Student: The target is protein-arginine-phosphatase, with this sequence: MNILLVCTGNTCRSSMAEGIFKQMLIDSNVENINVSSAGLSAFQGDRANQKAIDVLKNQGIDISGHRARQLTGEMINSSDLILTMTDAHKMSILNYAPKSKGKVFTLKEYARITGGEESGNINLDIHDPYGREYSVYESVMSEIRYEIESIVNKMKQKNN

The starting minibinder is: GNQGGEKLSDKELYKLAIKLLKEVEEFMKKSKDKKKIDAFIEEKIKNMNEDDQETMRNMIKVFLQ

Modelled complex:
Amino acid sequence: MNILLVCTGNTCRSSMAEGIFKQMLIDSNVENINVSSAGLSAFQGDRANQKAIDVLKNQGIDISGHRARQLTGEMINSSDLILTMTDAHKMSILNYAPKSKGKVFTLKEYARITGGEESGNINLDIHDPYGREYSVYESVMSEIRYEIESIVNKMKQKNN
Amino acid sequence: GNQGGEKLSDKELYKLAIKLLKEVEEFMKKSKDKKKIDAFIEEKIKNMNEDDQETMRNMIKVFLQ
Repeated sequence: MNILLVCTGNTCRSSMAEGIFKQMLIDSNVENINVSSAGLSAFQGDRANQKAIDVLKNQGIDISGHRARQLTGEMINSSDLILTMTDAHKMSILNYAPKSKGKVFTLKEYARITGGEESGNINLDIHDPYGREYSVYESVMSEIRYEIESIVNKMKQKNN
Repeated sequence: GNQGGEKLSDKELYKLAIKLLKEVEEFMKKSKDKKKIDAFIEEKIKNMNEDDQETMRNMIKVFLQ
């Protein structure tokens, strides 16, 4: 199963989400899931934001080797599931690749689906920490981790 | 008609996908035959607009993984 995480620049939110997701799959012994990330408007080869690197390092997760990738149609086509940080990201992908409808969700939206509870508001965003202090990056990281934990826990149940 | 039928809103498709997923999961308790499972899904969505059918196939594939 190929999962693609998407934000704008692939240097803050989606790079952190990729690192968290990969580590949690390892820690949970969940196999046959590949996680990657890209940005809607990425500068190819950019490093992750230093605050994102530092916040994850404090959690024992090393994303210093991350290099930003520009989202392509091939990445969309080859992905089984696409998880975006915001509804705006999701809508951009659906406008670009309408046939991807049904495999593109926001991270928060998808976590709620797998938790068996539908929100009355399916447009739940993870806010952009860009240009903000370290504590905002910590808050965003914690929010992402919470949502991914919910998703991974459901993957564990289906594999059992 | 099904080919020219009204498209459902994203919210309606989502609710239907969750409902269909539950029905598919119940069916899978009785049969592990992939062809029968696929036929069950196709029967449930056959009256939808063709684009909505494809969307439903995508959602069910994601949720069953």

All structures and binding outcomes here are computed predictions, not measurements.

Does the binder variant with E54Q and N58D represent an improvement in binding?

Tutor: Glu54 and Asn58, in helix 3, have no reliable contacts, since the starting design has no settled position on the target. With the edits, predicted binding is neither better nor worse. The placement stays uncertain, and the start remains the parent sequence, the one we build on.

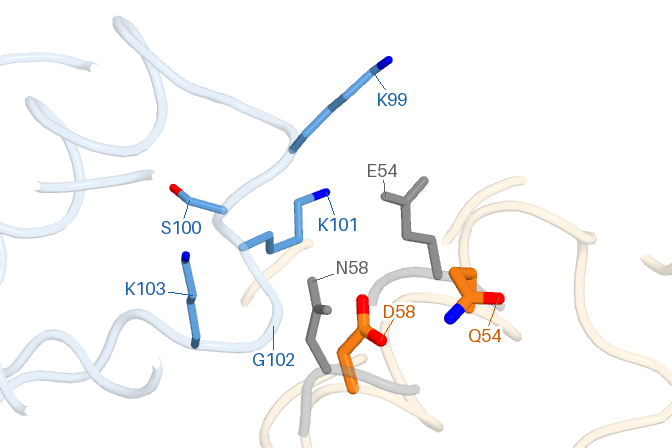
Binder edits E54Q and N58D near target Lys99 to Lys103, with old side chains gray, new ones orange and target residues blue. These views use one predicted model apiece and draw its polar contacts as dashes; the text follows the consensus of the predictions, so the two can differ.

Student: Might T55W with L64E make this a weaker binder?

Tutor: Thr55 and Leu64, also in helix 3, have no dependable partners either. The variant is predicted to be not weaker, just equivalent. It still cannot be placed reliably, and neither edit is kept.

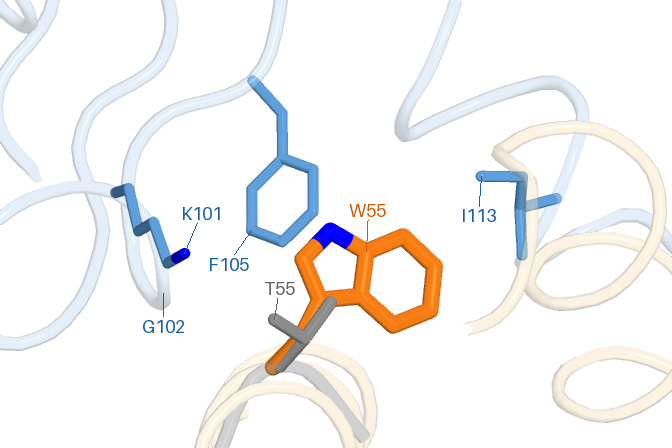
T55W near target Lys101, Gly102, Phe105 and Ile113, with the old binder laid onto the new pose.

Student: If L21Y and F63L were made, would binding suffer?

Tutor: Leu21 in helix 1 and Phe63 in helix 3 have no assignable contacts. Predicted binding would actually improve. The binder now settles into place, with Tyr21 against target Ile113 and Thr114, and Leu63 against target Phe105, Tyr110 and Ile113. Leucine may fit that hydrophobic patch better than a rigid ring, while tyrosine covers its edge, but their contributions cannot be separated. Both enter the parent sequence.

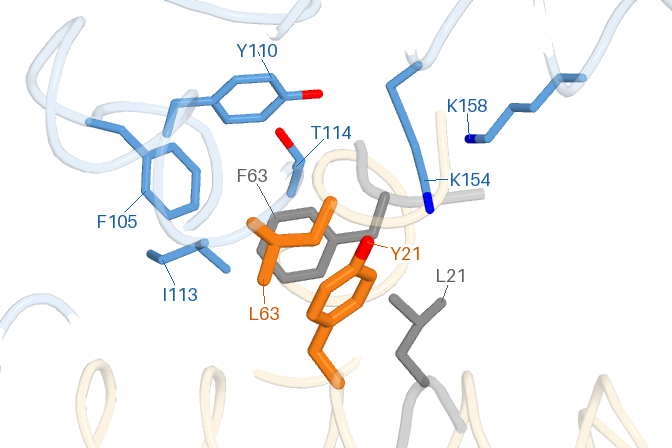
L21Y and F63L with target Phe105, Tyr110, Ile113 and Thr114.

Student: Is binding diminished in the M59N variant?

Tutor: Met59, in helix 3, rests against target Gly102, and their backbones share a hydrogen bond. Yes, predicted binding is greatly diminished, and the binder loses its defined placement. Asparagine has the same backbone groups, so the likely cause is trading a long, nonpolar side chain for a short, polar one that is costly to bury. Met59 stays.

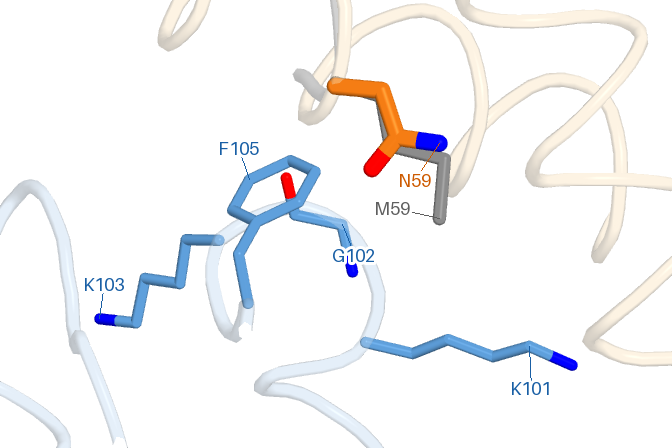
M59N with target Lys101, Gly102, Lys103 and Phe105.

Student: Judge the Q65L variant: does binding drop?

Tutor: Gln65, in the binder's terminal loop, touches target Met1, and its backbone hydrogen-bonds to target Lys158. No, predicted binding climbs. Leu65 retains the Met1 contact, though that hydrogen bond is absent here. A nonpolar side chain probably makes a better neighbor for methionine. Q65L is carried forward.

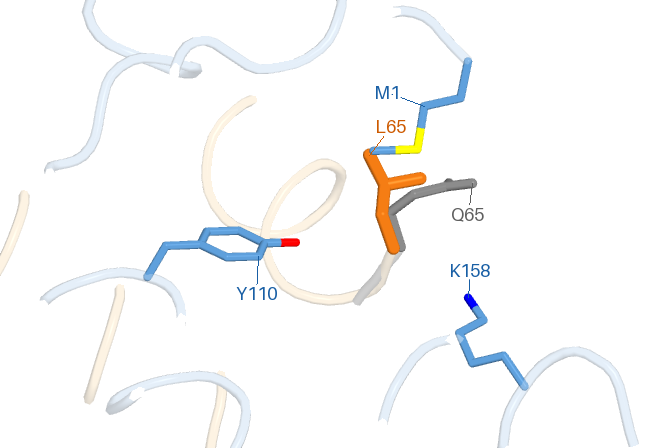
Q65L with target Met1, Tyr110 and Lys158.

Student: Does I18A improve complementarity at the interface?

Tutor: Ile18, in helix 1, lies against target Ile113. Yes, modelled binding improves. Ala18 still reaches Ile113, and binder Tyr14 gains a contact with target Glu109. The smaller side chain may let the helix seat more comfortably, so I18A's benefit could extend beyond its own position. It joins the parent sequence.

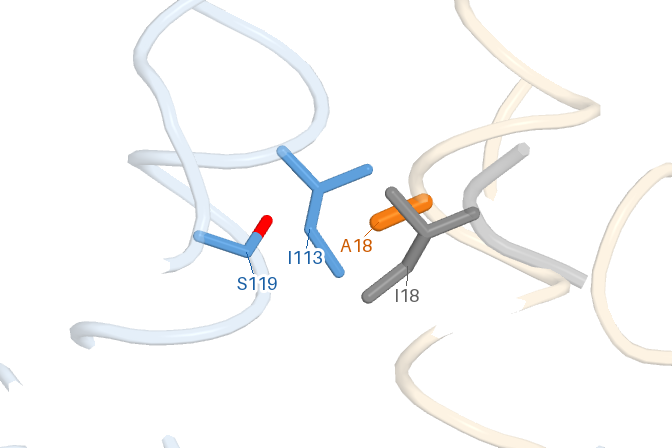
I18A with target Ile113 and Ser119.

Student: Do Y21A and T55Y together represent an improvement?

Tutor: Binder Tyr21 covers target Ile113 and Thr114, while Thr55 touches target Lys101. No, the prediction is a large regression. Ala21 has no lasting contact, Tyr55 meets target Lys101 and Gly102, and the binder shifts. Its Tyr14 gains target Ile113 but loses Lys90 and the hydrogen bonds to the Lys101 and Val104 backbones. Binder Asn58 now bonds to the target backbone at Lys99 and Lys101. Lost coverage at 21, added bulk at 55, or both could be responsible. Neither edit is kept.

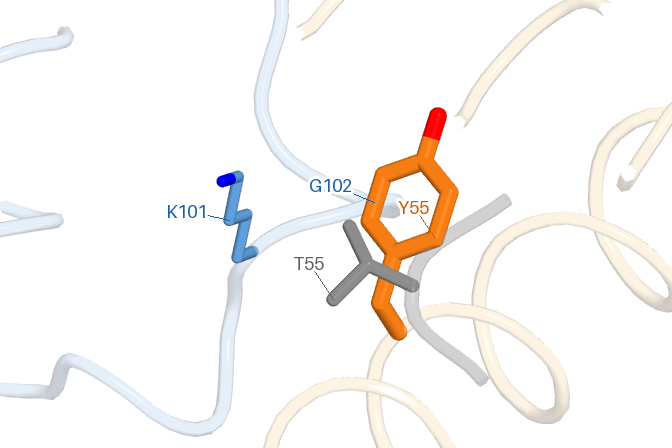
T55Y with target Lys101 and Gly102.

Student: Can you tell me whether E25S with T55W makes a weaker binder?

Tutor: Glu25, in helix 1, forms a salt bridge with target Lys154, and Thr55 sits against target Lys101. Yes, a much weaker binder is predicted. Ser25 makes no persistent contact, while Trp55 touches target Lys99 and Lys101. Target Gly102 loses its contact with binder Asn58 and its backbone hydrogen bond with Met59. Serine cannot replace the charge, and tryptophan may push helix 3 away, but this round isolates neither effect. Both edits are dropped.

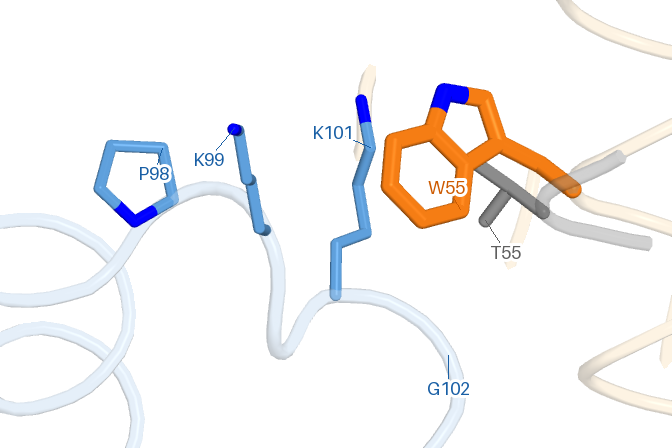
T55W with target Pro98, Lys99, Lys101 and Gly102.

Student: If L64F were made, would binding suffer?

Tutor: Binder Leu64 hydrogen-bonds to target Lys158 through its backbone. No, binding is expected to hold steady. Phe64 has no consistent target contact, which suggests that little depends on this position. The parent sequence keeps leucine.

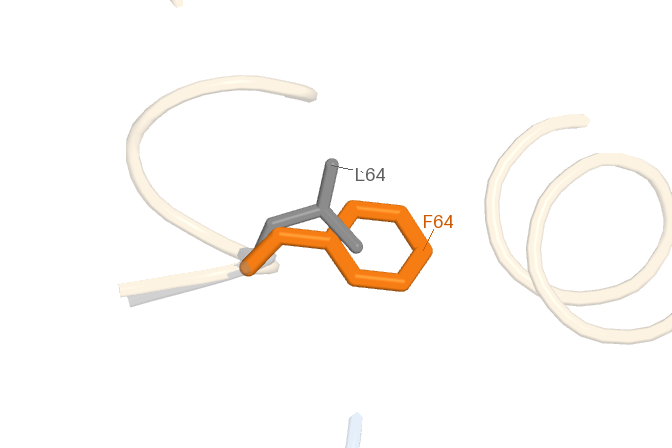
L64F, with no target residue close enough to be drawn.

Student: Is binding diminished with Y14L and N58S?

Tutor: Tyr14, in helix 1, touches target Lys90, Val104, Phe105 and Glu109, and hydrogen-bonds to the Lys101 and Val104 backbones. Binder Asn58 meets target Gly102. No, predicted binding is undiminished. Leu14 lacks those hydrogen bonds but lies against target Phe105, Glu109 and Ile113, while Ser58 touches Gly102 and bonds to its backbone. The new interactions may offset the lost ones. The parent sequence is unchanged.

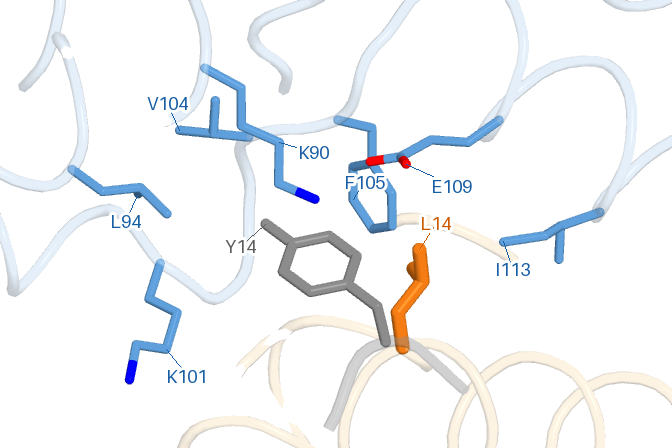
Y14L with target Lys90, Lys101, Val104, Phe105, Glu109 and Ile113.

Student: Judge L65W: does binding drop?

Tutor: Binder Leu65 leans on target Met1. No, computed binding holds steady. Trp65 reaches target Ile33 and Met155 as well as Met1, and the contacts do not explain why this wider reach brings no gain. Leu65 stays.

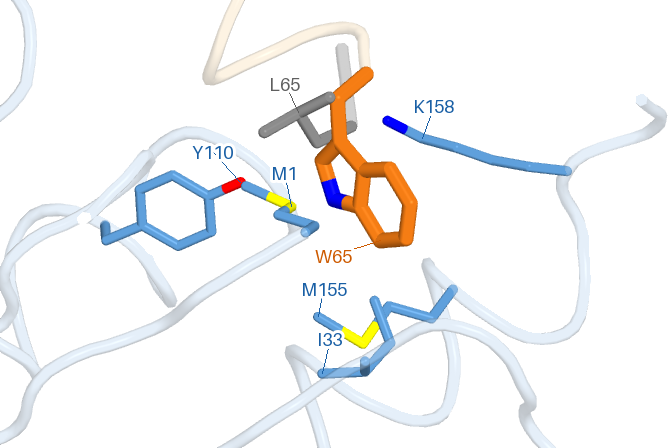
L65W with target Met1, Ile33 and Met155.

Student: Do L13Y and E25D improve complementarity?

Tutor: Leu13, in helix 1, only grazes target Lys101, and Glu25 pairs with target Lys154. No, predicted binding worsens. Tyr13 rests against Lys101 and Asp25 keeps the salt bridge, but binder Asn58 loses touch with target Gly102. The shorter acid or the larger ring may tilt the binder unfavorably. Neither is adopted.

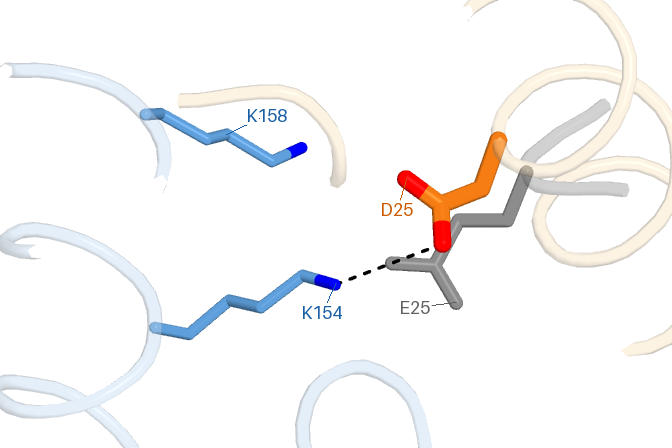
E25D with target Lys154 and Lys158.

Student: Is the variant with D10E and L63A an improvement?

Tutor: Asp10, in helix 1, makes a salt bridge with target Lys101, and Leu63 nestles among target Phe105, Tyr110 and Ile113. No, it is a large predicted regression, with no trustworthy placement left. Glutamate preserves the charge, whereas alanine removes much of a hydrophobic anchor, so L63A is the likelier cause, though it is not tested alone. Both edits are discarded.

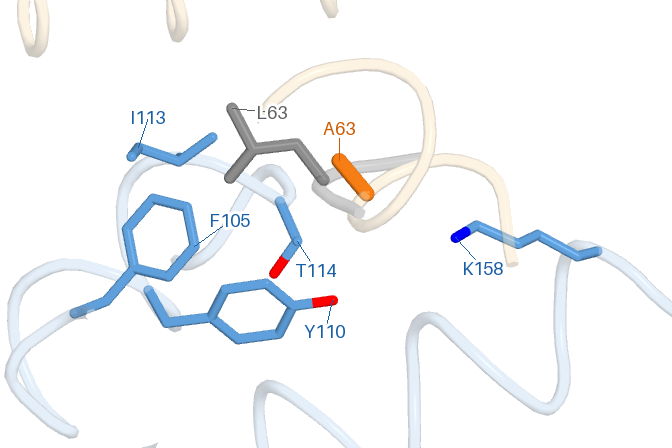
L63A with target Phe105, Tyr110 and Ile113.

Student: I wonder whether L65M makes this a weaker binder.

Tutor: Binder Leu65 has target Met1 as its partner. The prediction is not weaker, just equivalent. Met65 keeps that contact, and its backbone hydrogen-bonds to target Lys158. Leucine, tryptophan and methionine fare alike, so nonpolar character probably matters more here than shape. The parent sequence retains Leu65.

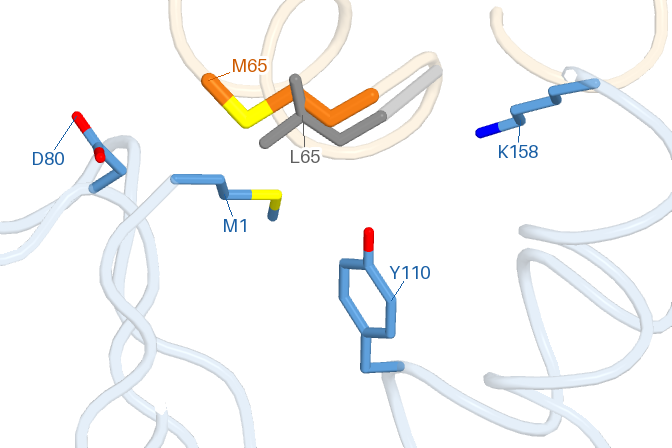
L65M with target Met1, Asp80, Tyr110 and Lys158.

Student: If N58A and V62T were made, would binding suffer?

Tutor: In helix 3, Asn58 touches target Gly102, while Val62 contacts target Leu81 and Lys103 and hydrogen-bonds through its backbone to Tyr110. No, predicted binding would actually improve. Both new residues keep those interactions, and Thr62 adds a contact with target Phe105 and a hydrogen bond to the Gly102 backbone. Binder Met59 loses its backbone bond to Gly102, and Leu65 gains target Asp80. Threonine offers valine's shape with a hydroxyl, which plausibly suits this exposed backbone, although Ala58 may also help. Both are carried forward.

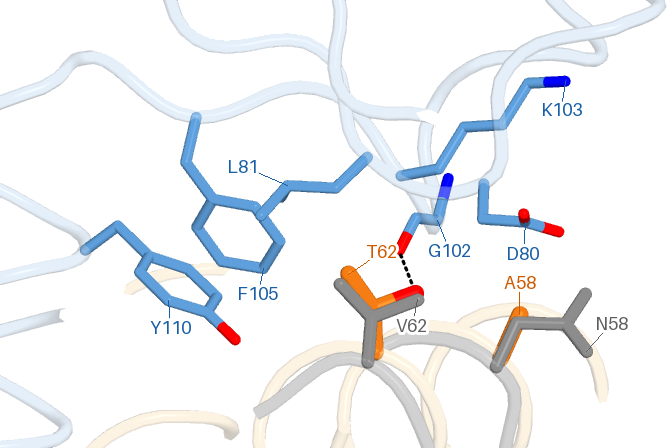
N58A and V62T with target Leu81, Gly102, Lys103, Phe105 and Tyr110.

Student: Is binding diminished in the A18V variant?

Tutor: Binder Ala18 sits against target Ile113. Yes, modelled binding is diminished. Val18 touches the same residue, so the contacts alone give no explanation. Since isoleucine also fares worse than alanine, the space probably disfavors bulkier, branched side chains, which also form helices less readily. Ala18 stays.

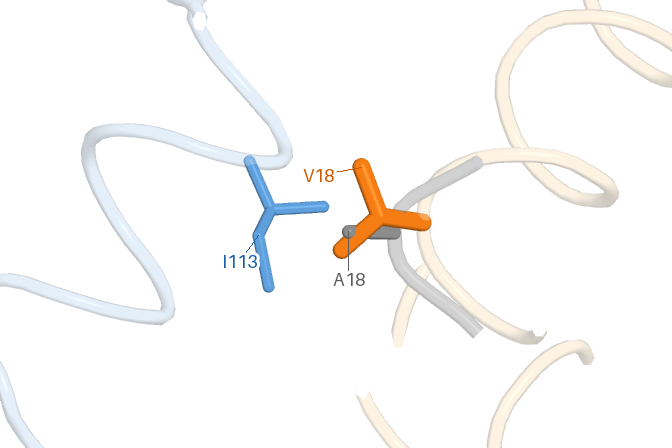
A18V with target Ile113.

Student: Judge T55I: does binding drop?

Tutor: Binder Thr55 lies beside target Lys101. No, predicted binding holds steady. Ile55 makes the same contact, suggesting that threonine's hydroxyl is dispensable here. The edit is not kept.

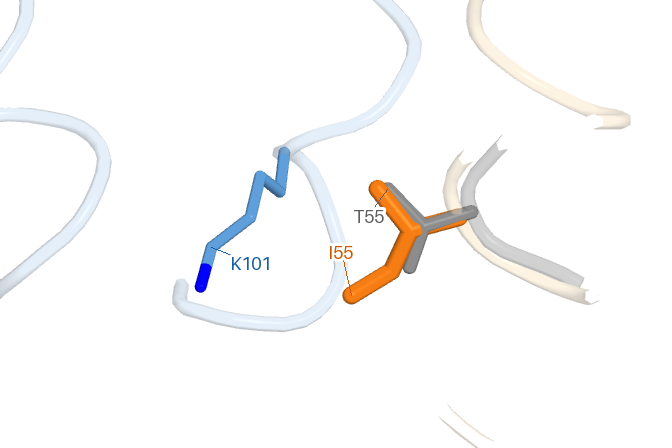
T55I with target Lys101.

Student: Which design comes out best overall?

Tutor: The one carrying I18A, L21Y, N58A, V62T, F63L and Q65L. It is predicted to bind far better than the start, with a confidently modelled interface: GNQGGEKLSDKELYKLAAKLYKEVEEFMKKSKDKKKIDAFIEEKIKNMNEDDQETMRAMIKTLLL

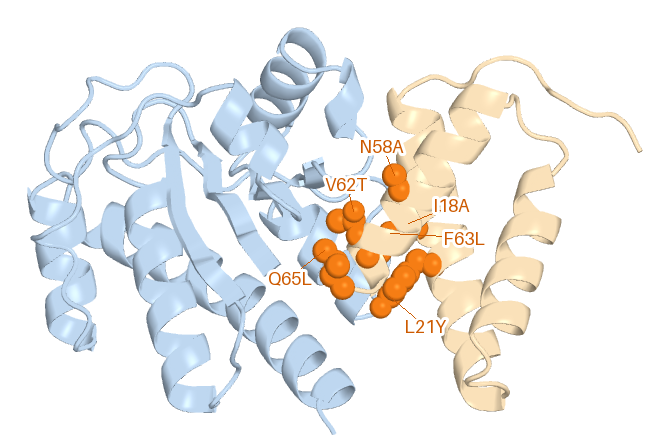
The whole final complex, with the target pale blue, the binder pale orange and side chains that differ from the start as orange spheres.

Student: What does this target want from a binder?

Tutor: The predictions favor covering the target's hydrophobic patch of Phe105, Tyr110 and Ile113 from two helices. On the binder, that means leucine at 63, a long nonpolar methionine at 59, a small alanine at 18 and tyrosine at 21. Threonine at 62, together with alanine at 58, suits the target loop around Gly102, and a nonpolar residue at 65 suits target Met1.

Around that core, the favored design pairs its acidic Asp10 and Glu25 with target Lys101 and Lys154, though neither salt bridge is tested alone. Binder Tyr14 makes broad contact, yet leucine serves as well when accompanied by Ser58. Position 64 tolerates phenylalanine, and 55 tolerates isoleucine.

The predictions argue against asparagine at 59 and branched side chains at 18. Less certainly, because the edits come in pairs, they also disfavor trimming 21 or 63 to alanine, shortening Glu25, and placing large aromatic rings at 13 or 55.